Designing a minibinder against a Colletotrichum SRPBCC protein

The target was an SRPBCC domain-containing protein from Colletotrichum, possibly just one domain of it.

Target sequence: MVFSNSVSAEIEIKASPADVRSVFLDFQRYKDWSQGWTLTPMEAGKNPSDLKDGDQIQAKMKDMTFKPVIKENTSDALHWVGSLPGIFTGRHQFYFKPSDVNPGGTRFVQAEDFSGLFAFLMAPGWSFRDKTLAGWNEFNADLKKEVERRPL

Starting binder, 66 residues: DDEFSPEQLKLLKAAAKVLKEYAEEHGIDTDIDLDFFEDDDNEEDQEIFAALFMKLFAKVFSAVNQ

The predicted pose of the binder on its target:
Amino acid sequence: MVFSNSVSAEIEIKASPADVRSVFLDFQRYKDWSQGWTLTPMEAGKNPSDLKDGDQIQAKMKDMTFKPVIKENTSDALHWVGSLPGIFTGRHQFYFKPSDVNPGGTRFVQAEDFSGLFAFLMAPGWSFRDKTLAGWNEFNADLKKEVERRPL
Amino acid sequence: DDEFSPEQLKLLKAAAKVLKEYAEEHGIDTDIDLDFFEDDDNEEDQEIFAALFMKLFAKVFSAVNQ
């Protein structure tokens, strides 16, 4: 039997879901506002908004670089899957939800479902889970700052 | 504090061994002295162990592509 654990972090952004998603998909600008994130479609010249199930990107998230496969890219969500075959699978999720507390705003959710032999590292009480959450909270805050800086 | 329970450390050492063997089998260049993870005395430096484990995990995960 393998382990499974889920982790999520969210933030309120005072901009519409479409505007937040537009900034999120502007991968070429990440060097200007994010701390240690780079996302690049593997297909040269591919517009990130056109990524679909089966397309691959190169992702650098702090010290980790890998080539996840896109599983969903809609107005509501972007999902990808990264894995160490036979050992560890992560389905990474971003959601652009209408805010319930800030009219016209977005509840941005970053989450991941971990499965496999190493998913125990993401259980409550493990420092690796805390470090992952800290990195996601940093990215989420940077995204919020960038989205809210831009003219509407 | 970053200390692990005895049970956590046991699991982490087992996971490190899996990553070490994977890196060696696939010729993954980690720039890490992988024999560190075989040393029974490494438990006393848990902050160093955790940092090297994370670096090893990131290197192996980064090297694994389609």
């Amino acid at each position: 039997m393998v382990f499974s654990n889920s982790v999520s972090a969210e933030i309120e952004i005072k901009a519409s879901p479409a505007d937040v998603r537009s900034v999120f998909l502007d991968f070429q600008r990440y060097k200007d506002w994010s701390q240690g994130w780079t996302l690049t479609p593997m297909e040269a010249g591919k517009n990130p908004s056109d990524l679909k199930d089966g397309d691959q990107i190169q992702a650098k998230m702090k010290d980790m670089t890998f080539k996840p496969v896109i599983k969903e890219n809609t107005s509501d969500a972007l999902h990808w899957v990264g894995s160490l075959p036979g050992i560890f699978t992560g389905r990474h999720q971003f959601y652009f939800k209408p805010s319930d507390v800030n009219p016209g705003g977005t509840r941005f959710v970053q989450a991941e479902d971990f499965s496999g032999l190493f998913a125990f590292l993401m259980a409550p009480g493990w420092s690796f889970r805390d470090k992952t959450l800290a990195g996601w909270n940093e990215f989420n805050a940077d995204l919020k700052k960038e989205v809210e800086r831009r003219p509407l | 504090d970053d200390e692990f329970s005895p049970e956590q450390l046991k699991l982490l050492k087992a996971a490190a061994k899996v990553l070490k063997e994977y890196a060696e089998e696939h010729g993954i260049d980690t720039d890490i002295d992988l024999d560190f993870f075989e040393d029974d005395d490494n438990e006393e430096d848990q902050e160093i162990f955790a940092a090297l484990f994370m670096k090893l995990f990131a290197k192996v995960f980064s090297a694994v592509n389609q």

The site on the target included strand and loop residues around M64–K67 and G82–F88, and a stretch of helices and loops from L117 to F128. The binder faced it with its first and fourth helices. Nothing was measured: all structures and binding effects here were computed. Each round mutated the working design, the best so far, and was judged against it.

Round 1. A15E/F53L changed binder A15, which lay against target F118 and F120, and binder F53, which touched target L121 and F128. This variant was predicted to be a much weaker binder, with no reliable pose. A charge beside aromatic rings was probably costly, though losing the ring at 53 may also have mattered.

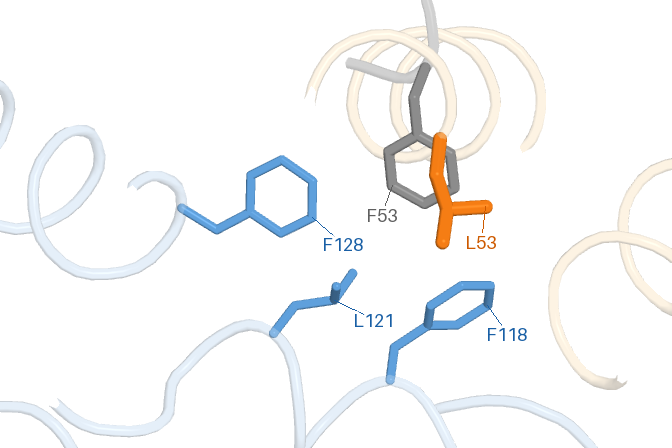
F53L near target F118, L121 and F128, with the old side chain gray, the new one orange and target residues blue. Here and below, any dashes link polar atoms that lie close in one sampled model; some don't hold up in repeat predictions, and the text doesn't count them.

Round 2. L11F/F53Y altered L11, which rested on target F120 and W126, and again F53, beside target L121 and F128. What the pair did, in the model, was sharply reduce binding. No trustworthy complex emerged. Both side chains grew, so crowding was plausible, as was the cost of burying a hydroxyl.

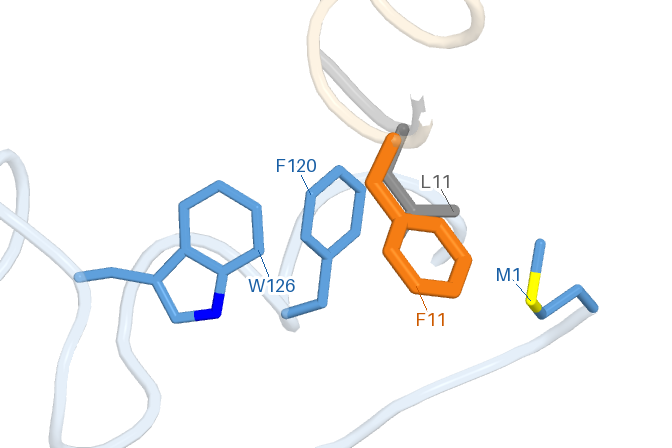
L11F with target M1, F120 and W126.

Round 3. Consider Q8N/F53E/F57R. Binder Q8 hydrogen-bonded to the backbone of target G125 and touched W126, F53 sat as before, and F57 met target M64, F88 and F118. Predicted affinity fell steeply, and the binder could not be placed with confidence. Two charges replacing rings on a greasy surface were the likeliest cause, though asparagine may also have been too short for the hydrogen bond.

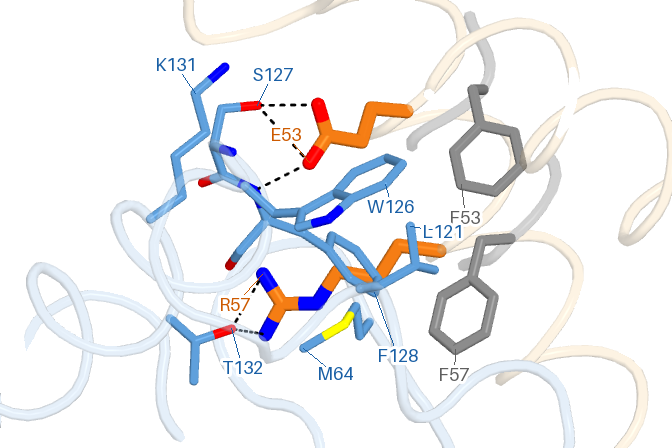
F57R and F53E with target residues including M64, L121, W126 and F128.

Round 4. A15L/Y22F/F61I changed A15, beside target F118 and F120; Y22, on target I87; and F61, nestled among target M64, F66 and G82–L84. These mutations made predicted binding much weaker, leaving the pose uncertain. All the new residues were hydrophobic, which suggested that shape, or the tyrosine hydroxyl, mattered as well as greasiness.

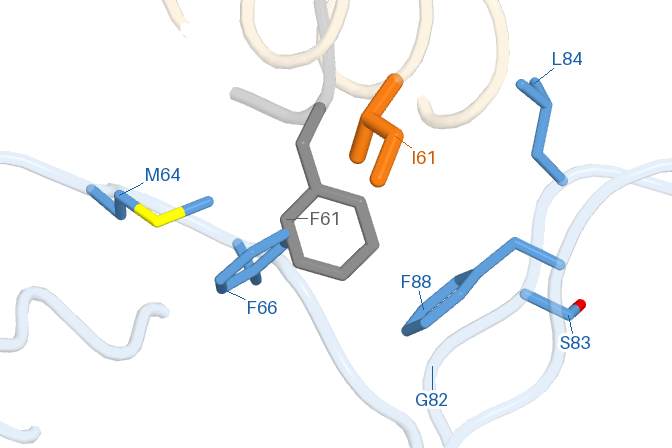
F61I with target M64, F66, G82, S83, L84 and F88.

Round 5. D2F/H26R/E38D replaced three residues with no steady target contact. Following these mutations, the binder was expected to bind more tightly, and it became the working design. Binder F2 lay against target S127, F128 and K131, D1 formed a salt bridge with target K131, and E3 made a backbone hydrogen bond to target S127, while A15 lost target F120. R26 and D38 made no lasting contact, so the new ring was the likeliest contributor, though it was not tested alone.

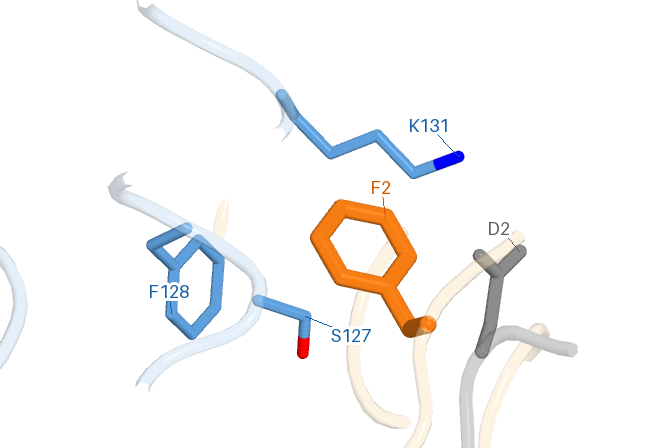
D2F with target S127, F128 and K131, the old binder laid onto the new pose.

Round 6. E3V/F4P changed E3, with its backbone hydrogen bond to target S127, and F4, which touched target W126 and F128. The variant was a far stronger binder in the prediction and was carried forward. Neither new residue held a steady contact. Binder F2 left target F128 and K131 for W126, L12 also met W126, A15 regained target F120, and the D1 salt bridge disappeared. Proline may have stiffened the N-terminal loop and helped seat F2, but the contacts alone did not explain so large a gain.

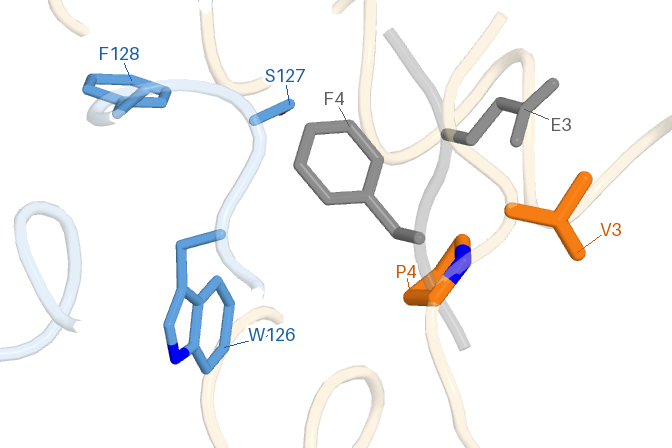
F4P and E3V with target W126, S127 and F128.

Round 7. M54P/F61S altered M54, on target F128, and F61, then surrounded by target M64, F66, S83, L84 and F88. The computed effect was a large loss of binding. P54 still reached F128, but S61 only grazed target M64, T65, F66 and L84. Serine probably left the ring's space unfilled, and proline may have distorted the fourth helix.

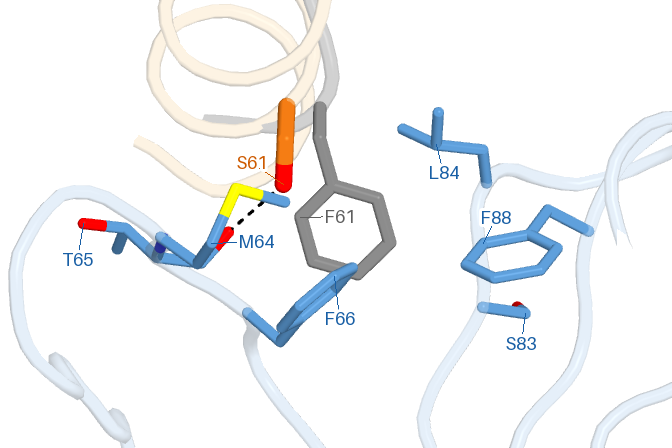
F61S with target M64, T65, F66, S83, L84 and F88.

Round 8. In L19D/F53V/S62R, the old L19 touched target F118, F53 touched target F118 and L121, and S62 lay against target T65, hydrogen-bonding to its backbone. Modelled affinity was greatly lowered, with no dependable pose. Aspartate put a charge against a ring, valine removed hydrophobic bulk and arginine added a long, charged side chain; any could have been responsible.

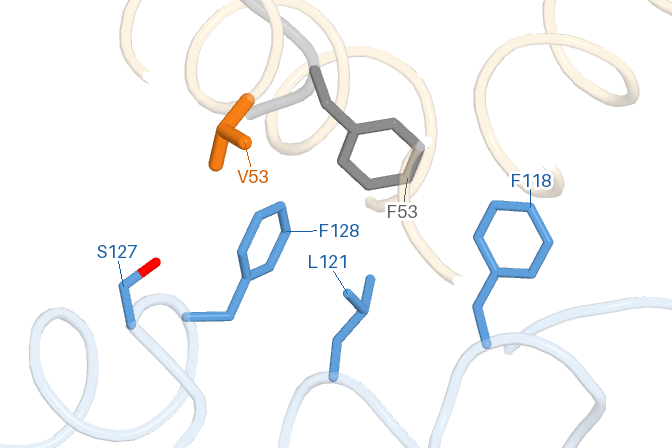
F53V with target F118, L121, S127 and F128, the variant laid onto the earlier design's pose.

Round 9. Y22F/V64L/N65L changed binder Y22, which touched target L84 and I87 and hydrogen-bonded to the P85 backbone; binder V64, on target L84; and binder N65, which touched target F66 and hydrogen-bonded to the S83 backbone. The trio made binding far weaker in the model. F22 kept only I87, and L64 stayed on L84. L65 met F66 and L84 and made a backbone-to-backbone hydrogen bond with target K67, but the bonds to P85 and S83 were gone. Binder F57 and F61 also lost contacts. The polar groups removed had probably helped hold the helices in place.

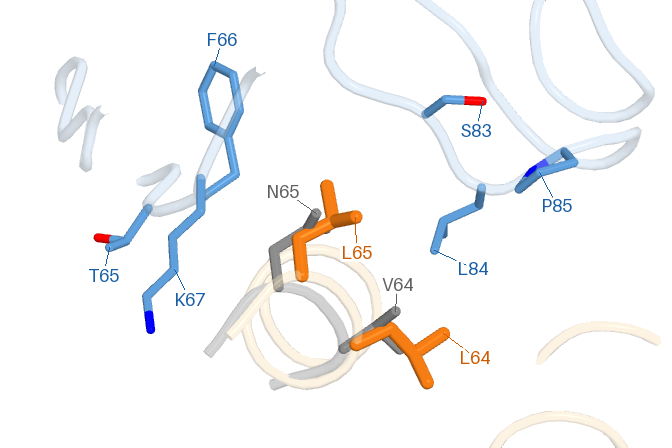
N65L and V64L with target T65, F66, K67, S83, L84 and P85.

Round 10. Q8Y/Q66W replaced Q8, on target G125 and W126, and the binder's last residue, Q66, which had a backbone hydrogen bond to target K67. Afterwards the binder was predicted to bind much less tightly, and its placement was unreliable. Tyrosine, like asparagine earlier, may have failed to reproduce the bond from Q8 to G125, though the bulky tryptophan could also have interfered.

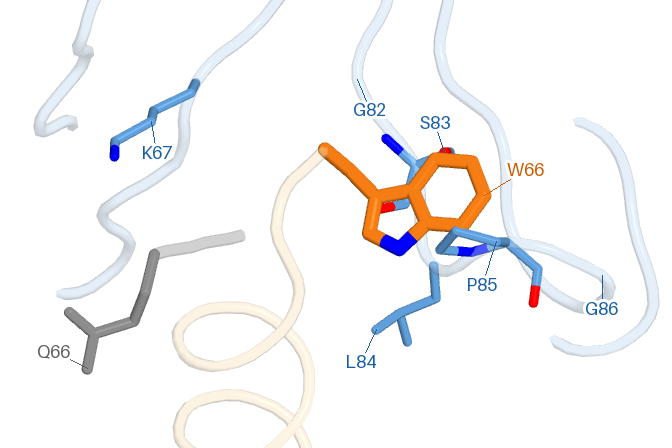
Q66W with target K67 and G82–G86, the variant laid onto the earlier design's pose.

Round 11. L11M/L19F changed L11, on target F120 and W126, and L19, on target F118. This variant was computed to be a much weaker binder. M11 kept the same partners and F19 added target L84 and I87, while binder F57 lost target M64. The larger ring may have nudged the helices out of position; extra contacts did not guarantee a better fit.

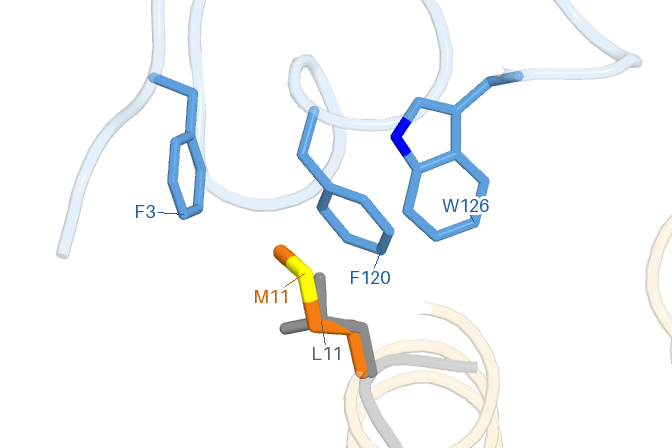
L11M with target F3, F120 and W126.

Round 12. L19I/F57Y altered L19, on target F118, and F57, by then enclosed by target M64, L84, F88, F118, L121 and F128. What these conservative mutations did was greatly reduce predicted binding, and no convincing pose remained. Such a nonpolar pocket probably suited a hydroxyl poorly, as it would the earlier arginine, although isoleucine's different branching may have contributed.

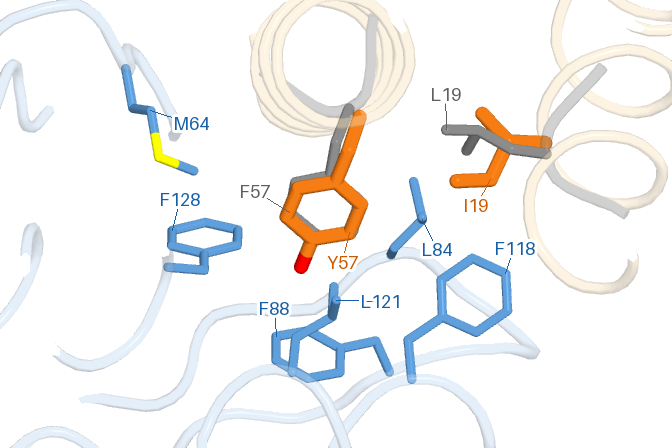
F57Y and L19I with target M64, L84, F88, F118, L121 and F128.

Round 13. Consider A15G/S62Q, where A15 touched target F118 and F120, and S62 touched and hydrogen-bonded to target T65. Predicted affinity rose, and this became the working design. G15 merely brushed F118, while Q62 kept the T65 contacts and added target M64. Binder N65 gained a backbone-to-backbone hydrogen bond with target K67, F61 reached target G82, M54 traded target F128 for W126, and F57 lost target M64. Glycine may have let the helix settle closer, consistent with the losses when 15 was enlarged, but glutamine's reach could equally have helped.

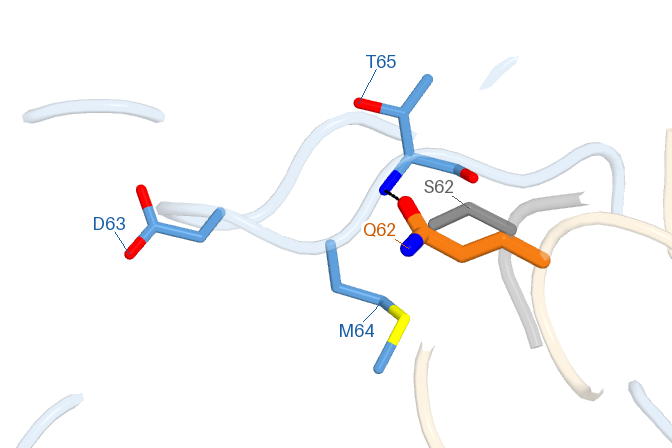
S62Q with target D63, M64 and T65.

Round 14. K13I/D40E/V60T changed K13 and D40, neither in steady contact with the target, and V60, which skimmed target L84. These mutations made modelled binding stronger and were kept. I13 and E40 remained out of contact and T60 still only skimmed L84, so the contacts offered no explanation.

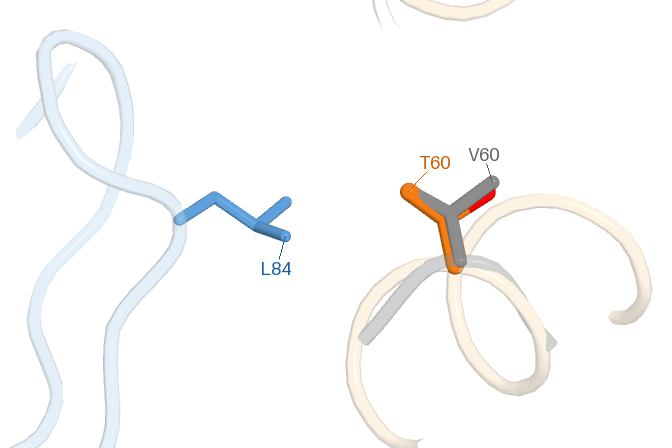
V60T with target L84.

Round 15. M54L/A58L replaced M54, which now touched target L121, W126 and F128, and A58, which grazed target M64. Following this, the binder was expected to bind about as tightly as the working design, which was retained. L54 kept only F128, and L58 also met that ring, while binder F57 lost it. Binder L12 and F53 gained target F120. Gains and losses may have cancelled.

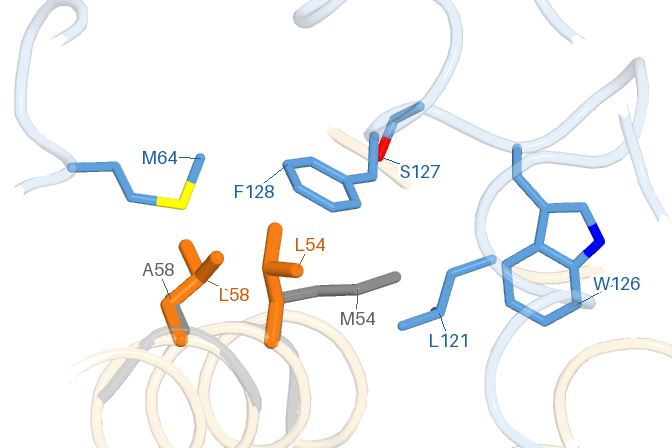
M54L and A58L with target M64, L121, W126, S127 and F128.

Round 16. M54L/L56F paired the same mutation of M54, on target L121, W126 and F128, with one at L56, which had no steady contact. The variant was predicted to be about equally effective and was not adopted. L54 held L121 and F128, F56 found no partner, and Q62 stopped packing against target T65. Leucine seemed an adequate substitute for methionine.

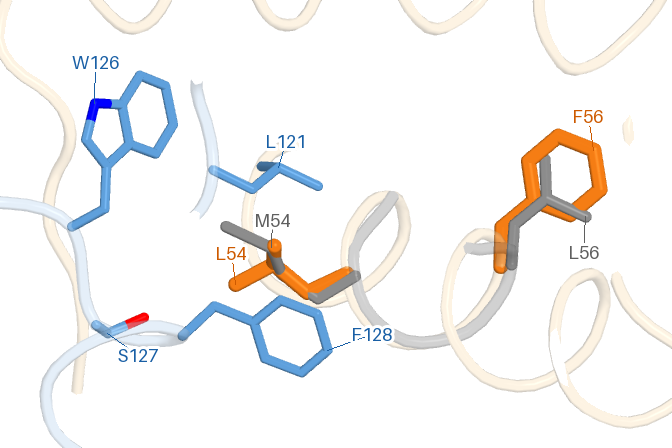
M54L and L56F with target L121, W126, S127 and F128.

Round 17. P6D/D41E/M54L combined that mutation of M54 with changes at P6 and D41, both without steady target contact. What this did was leave computed binding about as it was, so the working design stood. D6 and E41 stayed clear of the target, L54 again held target L121 and F128, and Q62 again lost its packing on target T65. The contact between binder position 54 and target W126 appeared dispensable.

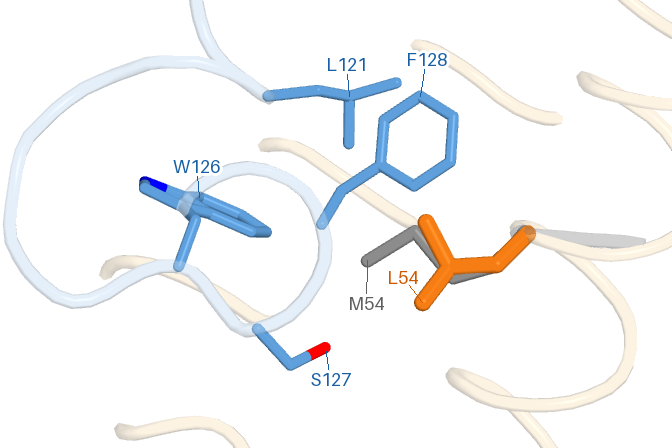
M54L with target L121, W126, S127 and F128.

Round 18. In D41E/A58L, the old D41 had no steady contact and A58 lightly touched target M64. Predicted affinity was neither clearly raised nor lowered, and the mutations were not kept. E41 remained out of contact. L58 reached target F128, but binder F57 lost F128 and M54 lost target W126, so the leucine probably just displaced existing packing.

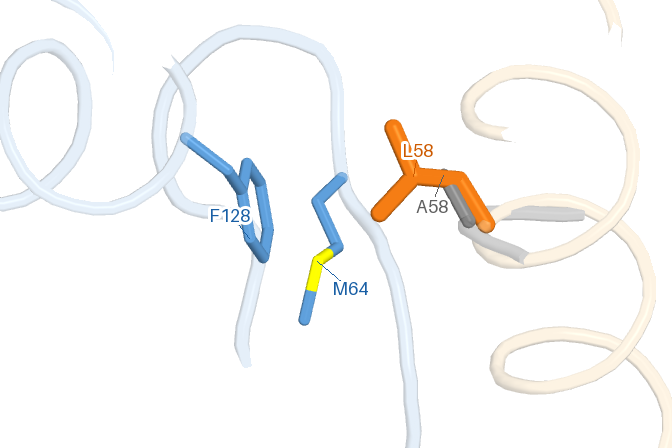
A58L with target M64 and F128.

The best design came from round 14 and carried D2F/E3V/F4P/K13I/A15G/H26R/E38D/D40E/V60T/S62Q. It was predicted to bind far better than the start, with a confidently modelled interface.

Final sequence: DFVPSPEQLKLLIAGAKVLKEYAEERGIDTDIDLDFFDDEDNEEDQEIFAALFMKLFAKTFQAVNQ

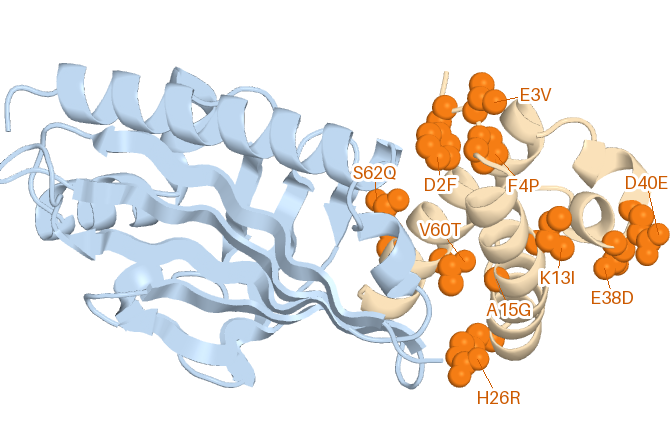
The final complex, with the target pale blue, the binder pale orange and side chains that differ from the start shown as orange spheres.

Because mutations always came in groups, preferences at single positions remained inferences. The predictions favored a hydrophobic core of binder F53, F57 and F61, covering target F118, L121, F128, L84, F88 and F66. They also favored leucines at binder 11 and 19, against target F120, W126 and F118, a very small residue at 15, and F2 on target W126 with V3 and P4 behind it. Binder 54 accepted methionine or leucine, while enlarging 58 brought no predicted gain.

Around that core, the predictions favored polar side chains able to reach the target's backbone: binder Q8 to G125, Y22 to P85, Q62 to T65 and N65 to S83. They argued against putting charges or hydroxyls in the core, reshaping its phenylalanines, enlarging position 15, or trading those hydrogen bonds for extra hydrophobic bulk.